# Reading a Nanobody Interface on a Bacterial Acyl Carrier Protein

The target was a bacterial acyl carrier protein, the small, acidic protein that carries growing acyl chains during fatty acid synthesis. The binder was a nanobody, a single antibody domain that reaches its target mainly through three loops, CDR1, CDR2 and CDR3. Everything said here about structure and binding was computed, and none of it was measured. Both chains are numbered sequentially from their first residue, so the nanobody's numbers may differ from those of antibody schemes.

Target sequence: MTTANVEQKVKNIIADQLGVGEDEIKITSSFIEDLGADSLDIVELVMAMEEEFEVEIPDEEAENIKTVQDAVNYITTHKK

Starting nanobody: EVQLVESGGGLVQPGGSLRLSCAASGRTFSVEMYGWFRQAPGKGRELVASIRVRSGRTYYPDSVEGRFTISRDNAKRMVYLQMNSLRAEDTAVYYCAAIELLGPYSAKTYWGQGTQVTVSS

A model of the two together, with the target as the first chain:
Amino acid sequence: MTTANVEQKVKNIIADQLGVGEDEIKITSSFIEDLGADSLDIVELVMAMEEEFEVEIPDEEAENIKTVQDAVNYITTHKK
Amino acid sequence: EVQLVESGGGLVQPGGSLRLSCAASGRTFSVEMYGWFRQAPGKGRELVASIRVRSGRTYYPDSVEGRFTISRDNAKRMVYLQMNSLRAEDTAVYYCAAIELLGPYSAKTYWGQGTQVTVSS
Repeated sequence: MTTANVEQKVKNIIADQLGVGEDEIKITSSFIEDLGADSLDIVELVMAMEEEFEVEIPDEEAENIKTVQDAVNYITTHKK
Repeated sequence: EVQLVESGGGLVQPGGSLRLSCAASGRTFSVEMYGWFRQAPGKGRELVASIRVRSGRTYYPDSVEGRFTISRDNAKRMVYLQMNSLRAEDTAVYYCAAIELLGPYSAKTYWGQGTQVTVSS
């Protein structure tokens, strides 16, 4: 799966979970500061990404996932 | 700190139903979310339901939406997963999880030992 495909799927998950339009989501967007997520939204986003991409995101790695870019980078480098 | 014990797993035919239970004990006052996860052989662990403690808000992935229901009994410190219309692909070890928030981006997840669910004709 290419980086562009990962980015699009991540944006879809974010749009569904946070109720924002995909056109509001930039690769640089911060989940909390820009997209209005609370801490539990982030936990749910991480869990949804683990399912979608079949990757494991341990709690220690999850705390480094603060922006859309961070999520795409993690998935791209850890995807099977 | 938080202990979770699952029960209710077993063998069920396709189309059948099963109810899983999770008993929570220990320092549960800081838990903000409970979840059910499953792990099939050779696959990663995946979320199948979550419930937020304070709001009661639930989440389900598409693969189980409409078939699975998470609920809580706060007085008994129990979390339940009602599974209906079961399919062979639902076969997995099911885990209860409790999520404690440590910061805006930081959480600690506590896991139970799991209960086997097998859907087989």

In the predicted starting complex, the nanobody lay across the target's helices. Its CDR1 residue Met33 packed against the target's Leu40, Val43 and Glu44. In CDR2, Ser50 hydrogen-bonded to the target's Glu44, Arg52 paired with the acids Asp38, Asp41 and Glu44, and Arg57 and Tyr59 reached Gln17. In CDR3, Ile99 and Leu101 covered greasy ground around Val43, Met47 and Leu40, while Tyr105 lay against Ile32, Glu63 and Lys66. Framework residues Phe37 and Leu47 added contacts with Met47.

Each step below made one edit to the template, meaning the best design so far. An edit was kept only if the prediction favored it over that template.

## The CDR3 loop

The first edit was K108E, in the binder's CDR3. The K108E variant was predicted to lose affinity for the target, so the template stayed as it was. Lys108 had only been near the target's Asp59, without a firm contact. The variant's complex could not be placed with confidence, so no new contacts can be read. A likely reason is charge: the edit replaced a positive side chain with a negative one beside an acid.

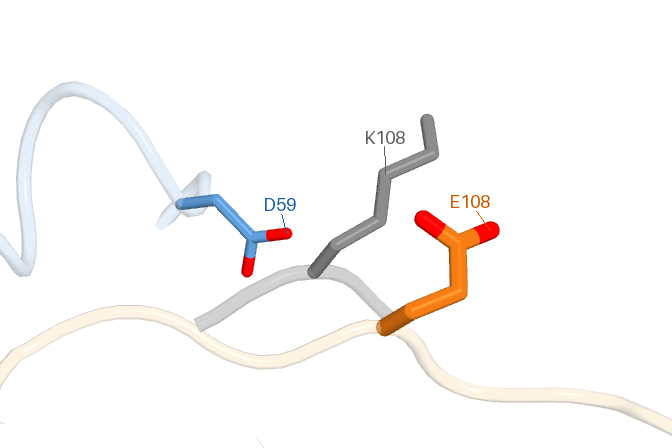
Close-up of K108E with the target's Asp59; the old side chain is gray, the new one orange and the target residue blue. In every panel, a dashed line is a polar contact in that particular model; the text follows the consensus of the predictions, so the two can differ.

The next step tried G103T, also in CDR3. Introducing G103T into the binder lowered its predicted affinity for the target, and the edit was dropped. Gly103 had made no more than a marginal approach to the target's Ser39, and the threonine variant gave no reliable placement. Glycine has no side chain and an unusually flexible backbone, so the added bulk and lost freedom may have disturbed the loop, though the contacts alone do not show this.

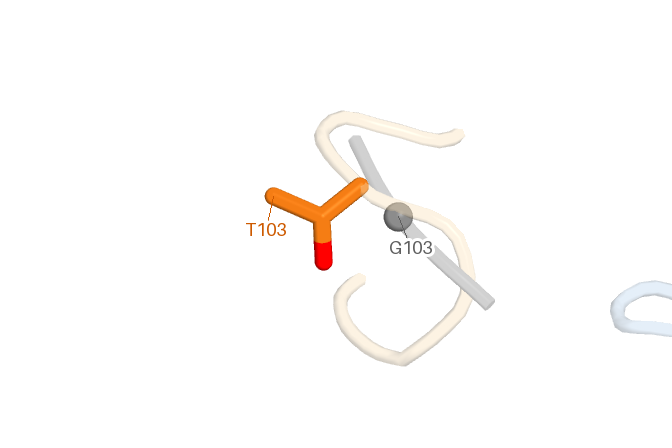
Close-up of G103T, with no target residue near enough to be drawn.

One position along, the edit was P104N. On the target it was a probable impairment by prediction, and the template was unchanged. Pro104 had used its backbone to hydrogen-bond to the target's Ser39. With asparagine, the modelled complex was too uncertain to say whether that bond survived. Proline's ring restricts its own backbone, so the replacement may have loosened the stretch that held the bond in place.

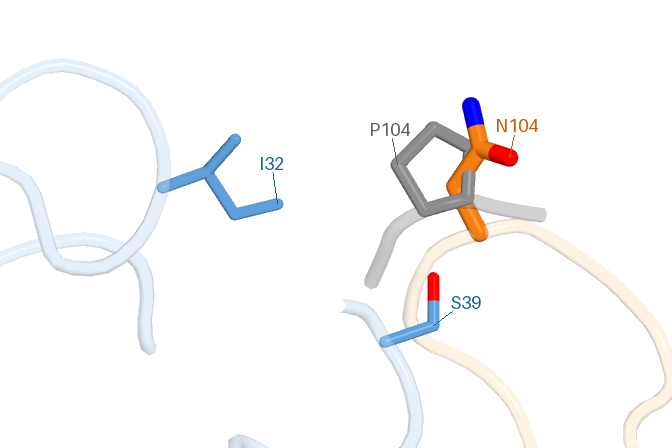
Close-up of P104N with the target's Ile32 and Ser39.

The edit at the neighboring residue was Y105Q. Scored against the target, this variant showed a predicted loss in affinity, and the template was kept. Tyr105 had packed on the target's Ile32, Glu63 and Lys66, a mixed patch of greasy and charged side chains. The glutamine variant did not settle into a dependable pose. Glutamine is polar and has no aromatic ring, which probably made it a poorer partner for this patch.

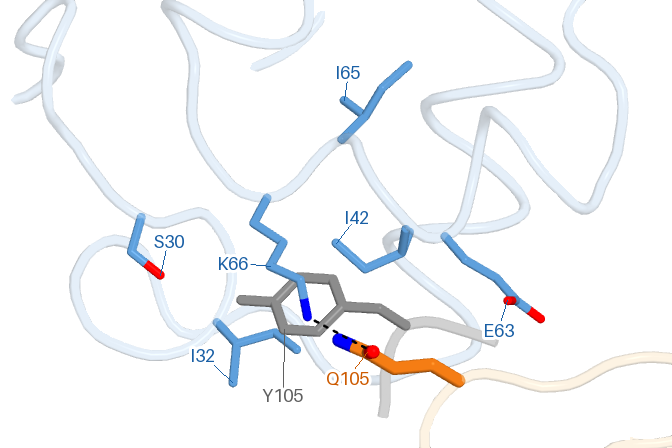
Close-up of Y105Q with the target's Ser30, Ile32, Ile42, Glu63, Ile65 and Lys66.

## CDR2 and the acidic helix, with a return to Pro104

Attention moved to CDR2 with R52H. With R52H introduced, the predicted verdict for binding was impairment, and Arg52 stayed in the template. This arginine had formed salt bridges with the target's Asp38, Asp41 and Glu44 while also packing on Leu40. No trustworthy arrangement emerged for the histidine variant. Histidine is shorter and is often uncharged near neutral pH, so it probably could not replace the arginine's pairing with the acids.

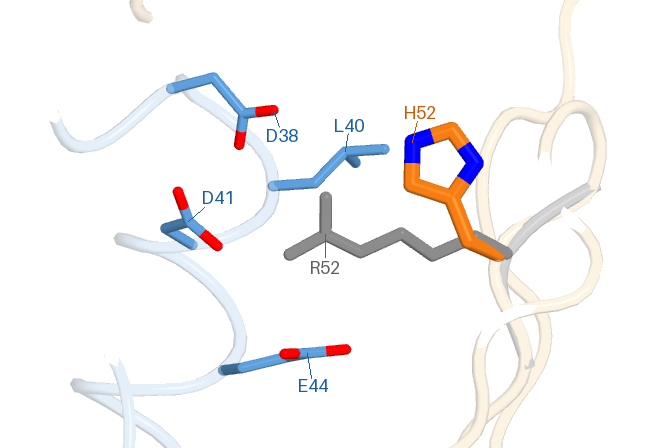
Close-up of R52H, the variant laid onto the earlier design's pose, with the target's Asp38, Leu40, Asp41 and Glu44.

The next step returned to CDR3 with P104F. Its predicted outcome was a loss of binding to the target, and the proline remained. As before, the contact at stake was the backbone hydrogen bond from Pro104 to the target's Ser39, and again the variant's pose was too uncertain to read. Phenylalanine is large and aromatic where asparagine is small and polar, yet both lack proline's ring. That fits the idea that its restricted backbone matters here, without proving it.

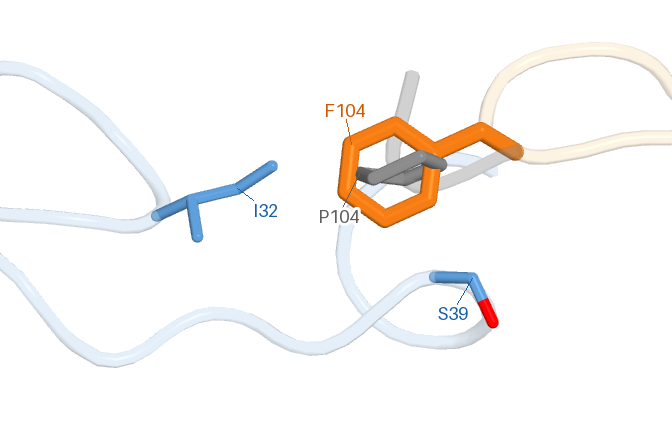
Close-up of P104F with the target's Ile32 and Ser39.

Back in CDR2, the edit was R57K. The R57K variant was predicted to keep roughly the affinity of the template, so it was not carried forward. Arg57 had formed a salt bridge with the target's Asp41, and its side chain had hydrogen-bonded to the backbone of Gln17. Lys57 held no steady contact with the target. Elsewhere, Met33 lost its packing on Val43, Ser50 its hydrogen bond to Glu44, and Tyr105 its packing on Glu63. So many lost contacts would suggest a weaker binder, and the contacts do not explain why the prediction barely moved.

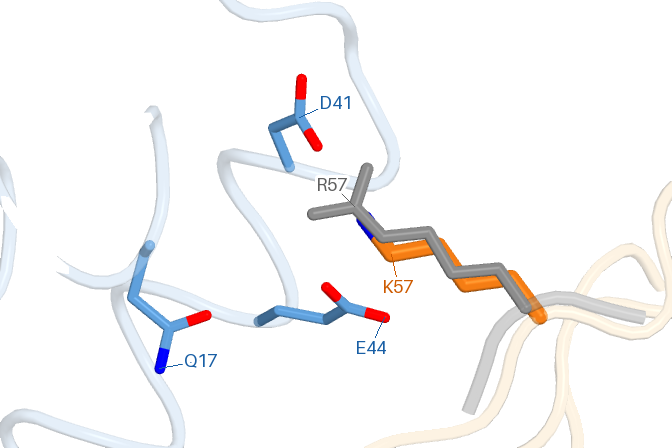
Close-up of R57K with the target's Gln17, Asp41 and Glu44.

The following edit, also in CDR2, was S50Y. Introducing S50Y into the binder raised its predicted affinity for the target, and the edit joined the template. Ser50 had made a single hydrogen bond to the target's Glu44. Tyr50 kept a hydrogen bond to that residue and also packed on Glu44 and Met47. Ser106 gained packing on Glu63, while Met33 lost Val43, Arg57 lost its salt bridge with Asp41, and Tyr59 lost its hydrogen bond to Gln17. The likely benefit is that tyrosine adds a broad aromatic surface while keeping a hydroxyl group.

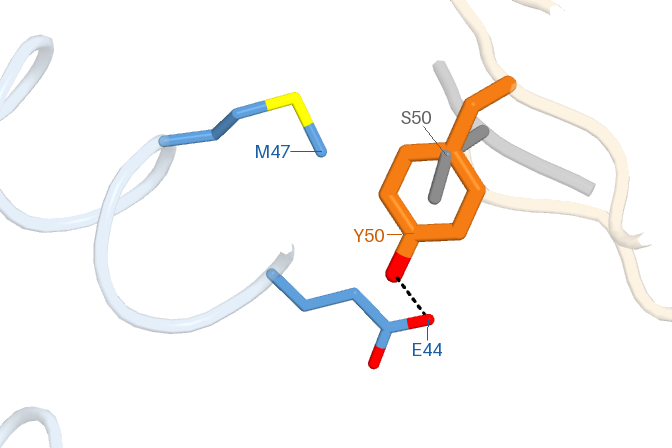
Close-up of S50Y with the target's Glu44 and Met47.

## Tyr105 and Arg52 in the new template

With Tyr50 in place, the next edit was Y105V. On the target it was a probable impairment, and a large one, so Tyr105 was kept. In this template, Tyr105 hydrogen-bonded to the target's Ser30 and to the backbone of Ile32, and packed on Ile32, Ile42 and Lys66. The valine variant could not be positioned with confidence. Valine can be greasy enough for the isoleucines, but it is small and its side chain cannot hydrogen-bond, which probably left much of the tyrosine's role unfilled.

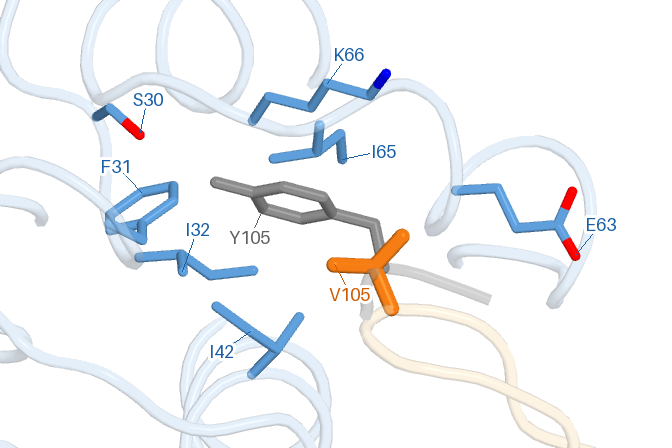
Close-up of Y105V with the target's Ser30, Phe31, Ile32, Ile42, Glu63, Ile65 and Lys66.

The next step went back to an earlier CDR2 position with R52I. Scored against the target, this variant showed a large predicted gain in affinity, and it became the new template. Arg52 had packed on the target's Leu40 and formed salt bridges with Asp41 and Glu44. Ile52 gave up both salt bridges and kept the packing on Leu40. Around it, Met33 exchanged its contacts with Leu40 and Glu44 for one with Val43, Ile99 packed on Met47, and Tyr105 gained a hydrogen bond to the backbone of Lys66. Glu32 no longer packed on Leu40. Perhaps a greasy side chain suits Leu40 well enough to outweigh the lost charge pairs, which polar histidine would not have offered.

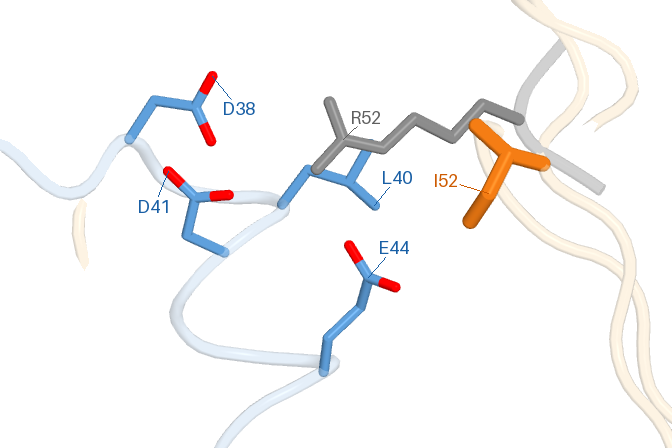
Close-up of R52I with the target's Asp38, Leu40, Asp41 and Glu44.

## Tyr59, Tyr105 and Tyr50

At the far end of CDR2, the edit was Y59N. With Y59N introduced, the predicted verdict for binding was impairment, and the tyrosine stayed. Tyr59 had by now moved from the target's Gln17 to Glu51, where it both hydrogen-bonded and packed. Asn59 made no lasting contact with the target, and Ile99 lost its packing on Met47. Asparagine is much smaller than tyrosine, so it was probably too short to reach Glu51.

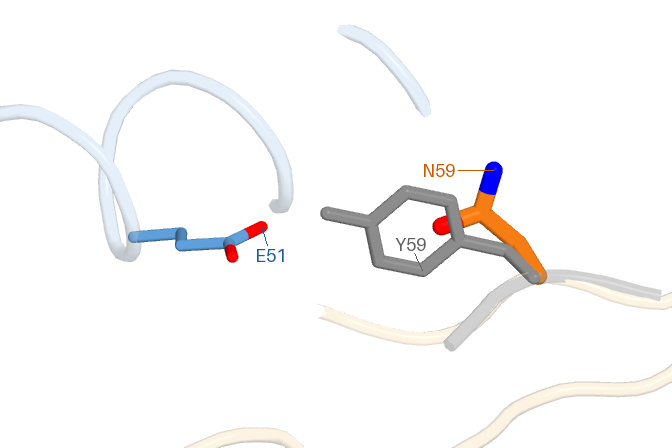
Close-up of Y59N with the target's Glu51.

CDR3 came up again with Y105N. Its predicted outcome was a large loss of binding to the target, and the template did not change. Tyr105 now packed on the target's Phe31, Ile32, Ile42 and Lys66, with hydrogen bonds to Ser30 and to the backbones of Ile32 and Lys66. No dependable pose was found for the asparagine variant. Asparagine can hydrogen-bond, but it is small and polar, and probably a poor cover for such a greasy patch.

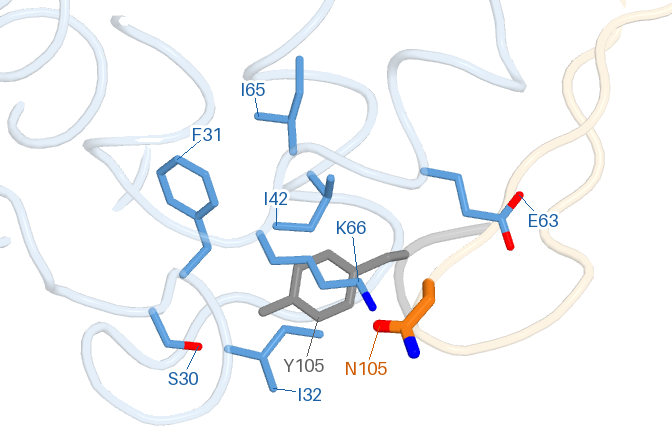
Close-up of Y105N, the variant laid onto the earlier design's pose, with the target's Ser30, Phe31, Ile32, Ile42, Glu63, Ile65 and Lys66.

The same residue was edited once more, this time as Y105W. The Y105W variant was predicted to lose much of its affinity for the target, and Tyr105 was retained. The contacts at stake were the same as in the previous step, and the tryptophan variant likewise had no reliable placement. Tryptophan is aromatic and greasy, but it is bulkier than tyrosine and has no hydroxyl group. Either difference might account for the loss, and the prediction cannot separate them.

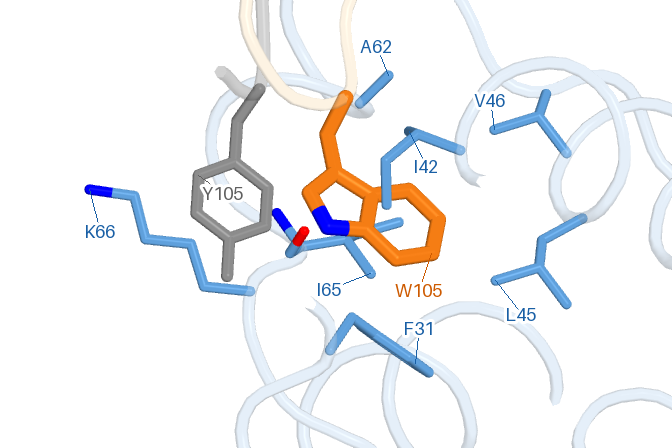
Close-up of Y105W with the target's Phe31, Ile42, Leu45, Val46, Ala62, Ile65 and Lys66.

At Tyr59, the next edit was Y59H. Introducing Y59H into the binder kept its predicted affinity about level with the template's, so the tyrosine stayed. Tyr59 had both packed on and hydrogen-bonded to the target's Glu51. His59 kept the hydrogen bond but not the packing. Unlike asparagine at this position, histidine still reached Glu51, which may be why little changed.

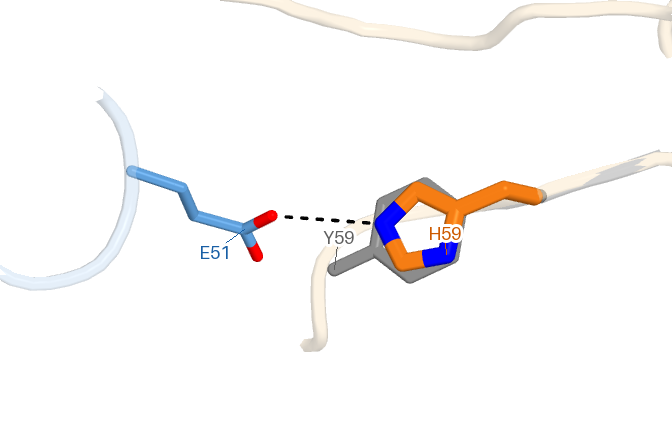
Close-up of Y59H with the target's Glu51.

The following step edited the tyrosine gained earlier in CDR2: Y50R. On the target it was a probable impairment, again a large one, and Tyr50 was kept. Tyr50 had hydrogen-bonded to the target's Glu44 and packed on Glu44 and Met47. Arginine might be expected to suit an acid such as Glu44, yet the variant could not be placed with confidence. Losing the aromatic surface beside Met47 probably cost more than the added positive charge could return.

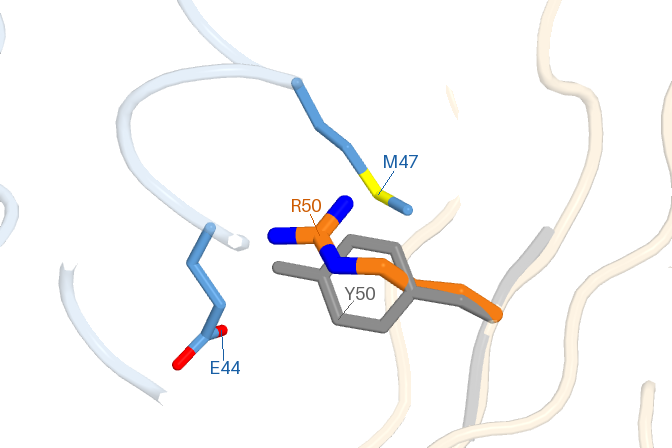
Close-up of Y50R, the variant laid onto the earlier design's pose, with the target's Glu44 and Met47.

## Ala107, beside Asp59

The next edit, in CDR3, was A107R. Scored against the target, this variant showed a predicted gain in affinity, and it was taken into the template. Ala107 had only skirted the target's Val43 and Asp59. Arg107 packed on both and on Ala62 as well. Arginine's long side chain can cover greasy neighbors while its positive charge suits a nearby acid, a likely reason for the gain, although the model showed packing with Asp59 and not a distinct salt bridge.

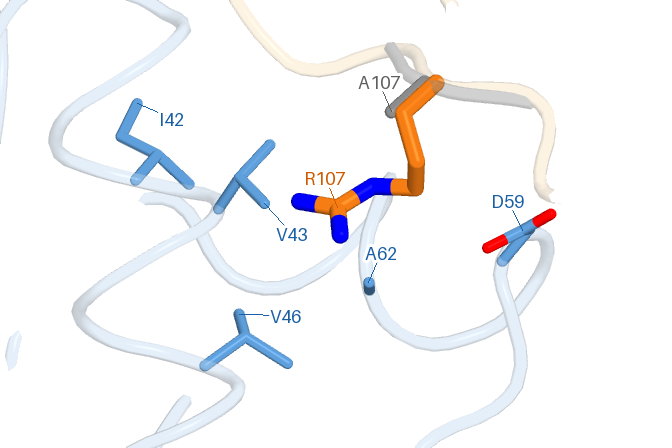
Close-up of A107R with the target's Ile42, Val43, Val46, Asp59 and Ala62.

## The best design and what this target wants

The best design overall was this one, carrying S50Y, R52I and A107R together. It was predicted to bind far better than the starting nanobody, and its modelled interface was a confident one.

Best design: EVQLVESGGGLVQPGGSLRLSCAASGRTFSVEMYGWFRQAPGKGRELVAYIIVRSGRTYYPDSVEGRFTISRDNAKRMVYLQMNSLRAEDTAVYYCAAIELLGPYSRKTYWGQGTQVTVSS

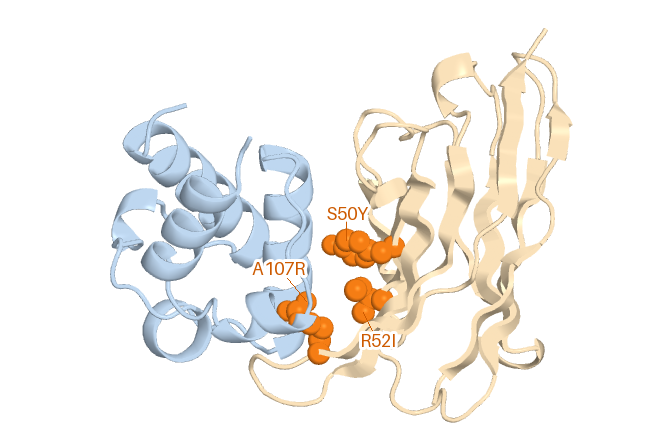
The whole complex, with the target in pale blue, the binder in pale orange and the side chains that differ from the starting design as orange spheres.

The predictions favor a binder that covers the greasy stripe on the target's helices and meets the surrounding acids selectively. At the center, the binder's Met33, Tyr50 and Ile99 pack around the target's Val43 and Met47, while Ile52 and Leu101 cover Leu40. Position 50 favors tyrosine, which combines aromatic surface with a hydrogen bond to Glu44; both serine and arginine fared worse there. Position 52 favors a greasy side chain: isoleucine did much better than arginine, and histidine did worse than arginine in the earlier template.

Position 105 is the most demanding one tested. It needs tyrosine, whose ring packs on Ile32, Ile42 and Lys66, and glutamine, valine, asparagine and tryptophan were all predicted to weaken binding. Position 59 needs a side chain that reaches Glu51. Tyrosine and histidine were about equal, and asparagine fell short.

Near Asp59, the predictions favor positive charge: arginine at position 107 helped, and glutamate at position 108 hurt. Charge alone is not a safe guide, however. Arginine failed at position 50, isoleucine beat arginine at position 52, and swapping Arg57 for lysine made little difference. Pro104 and Gly103 are best left alone, since every replacement tried there was predicted to weaken binding, though uncertain poses leave the reasons open. The things to avoid are negative charge beside the target's acids, small or purely polar side chains over its greasy patches, and changes to the part of CDR3 that meets Ser39.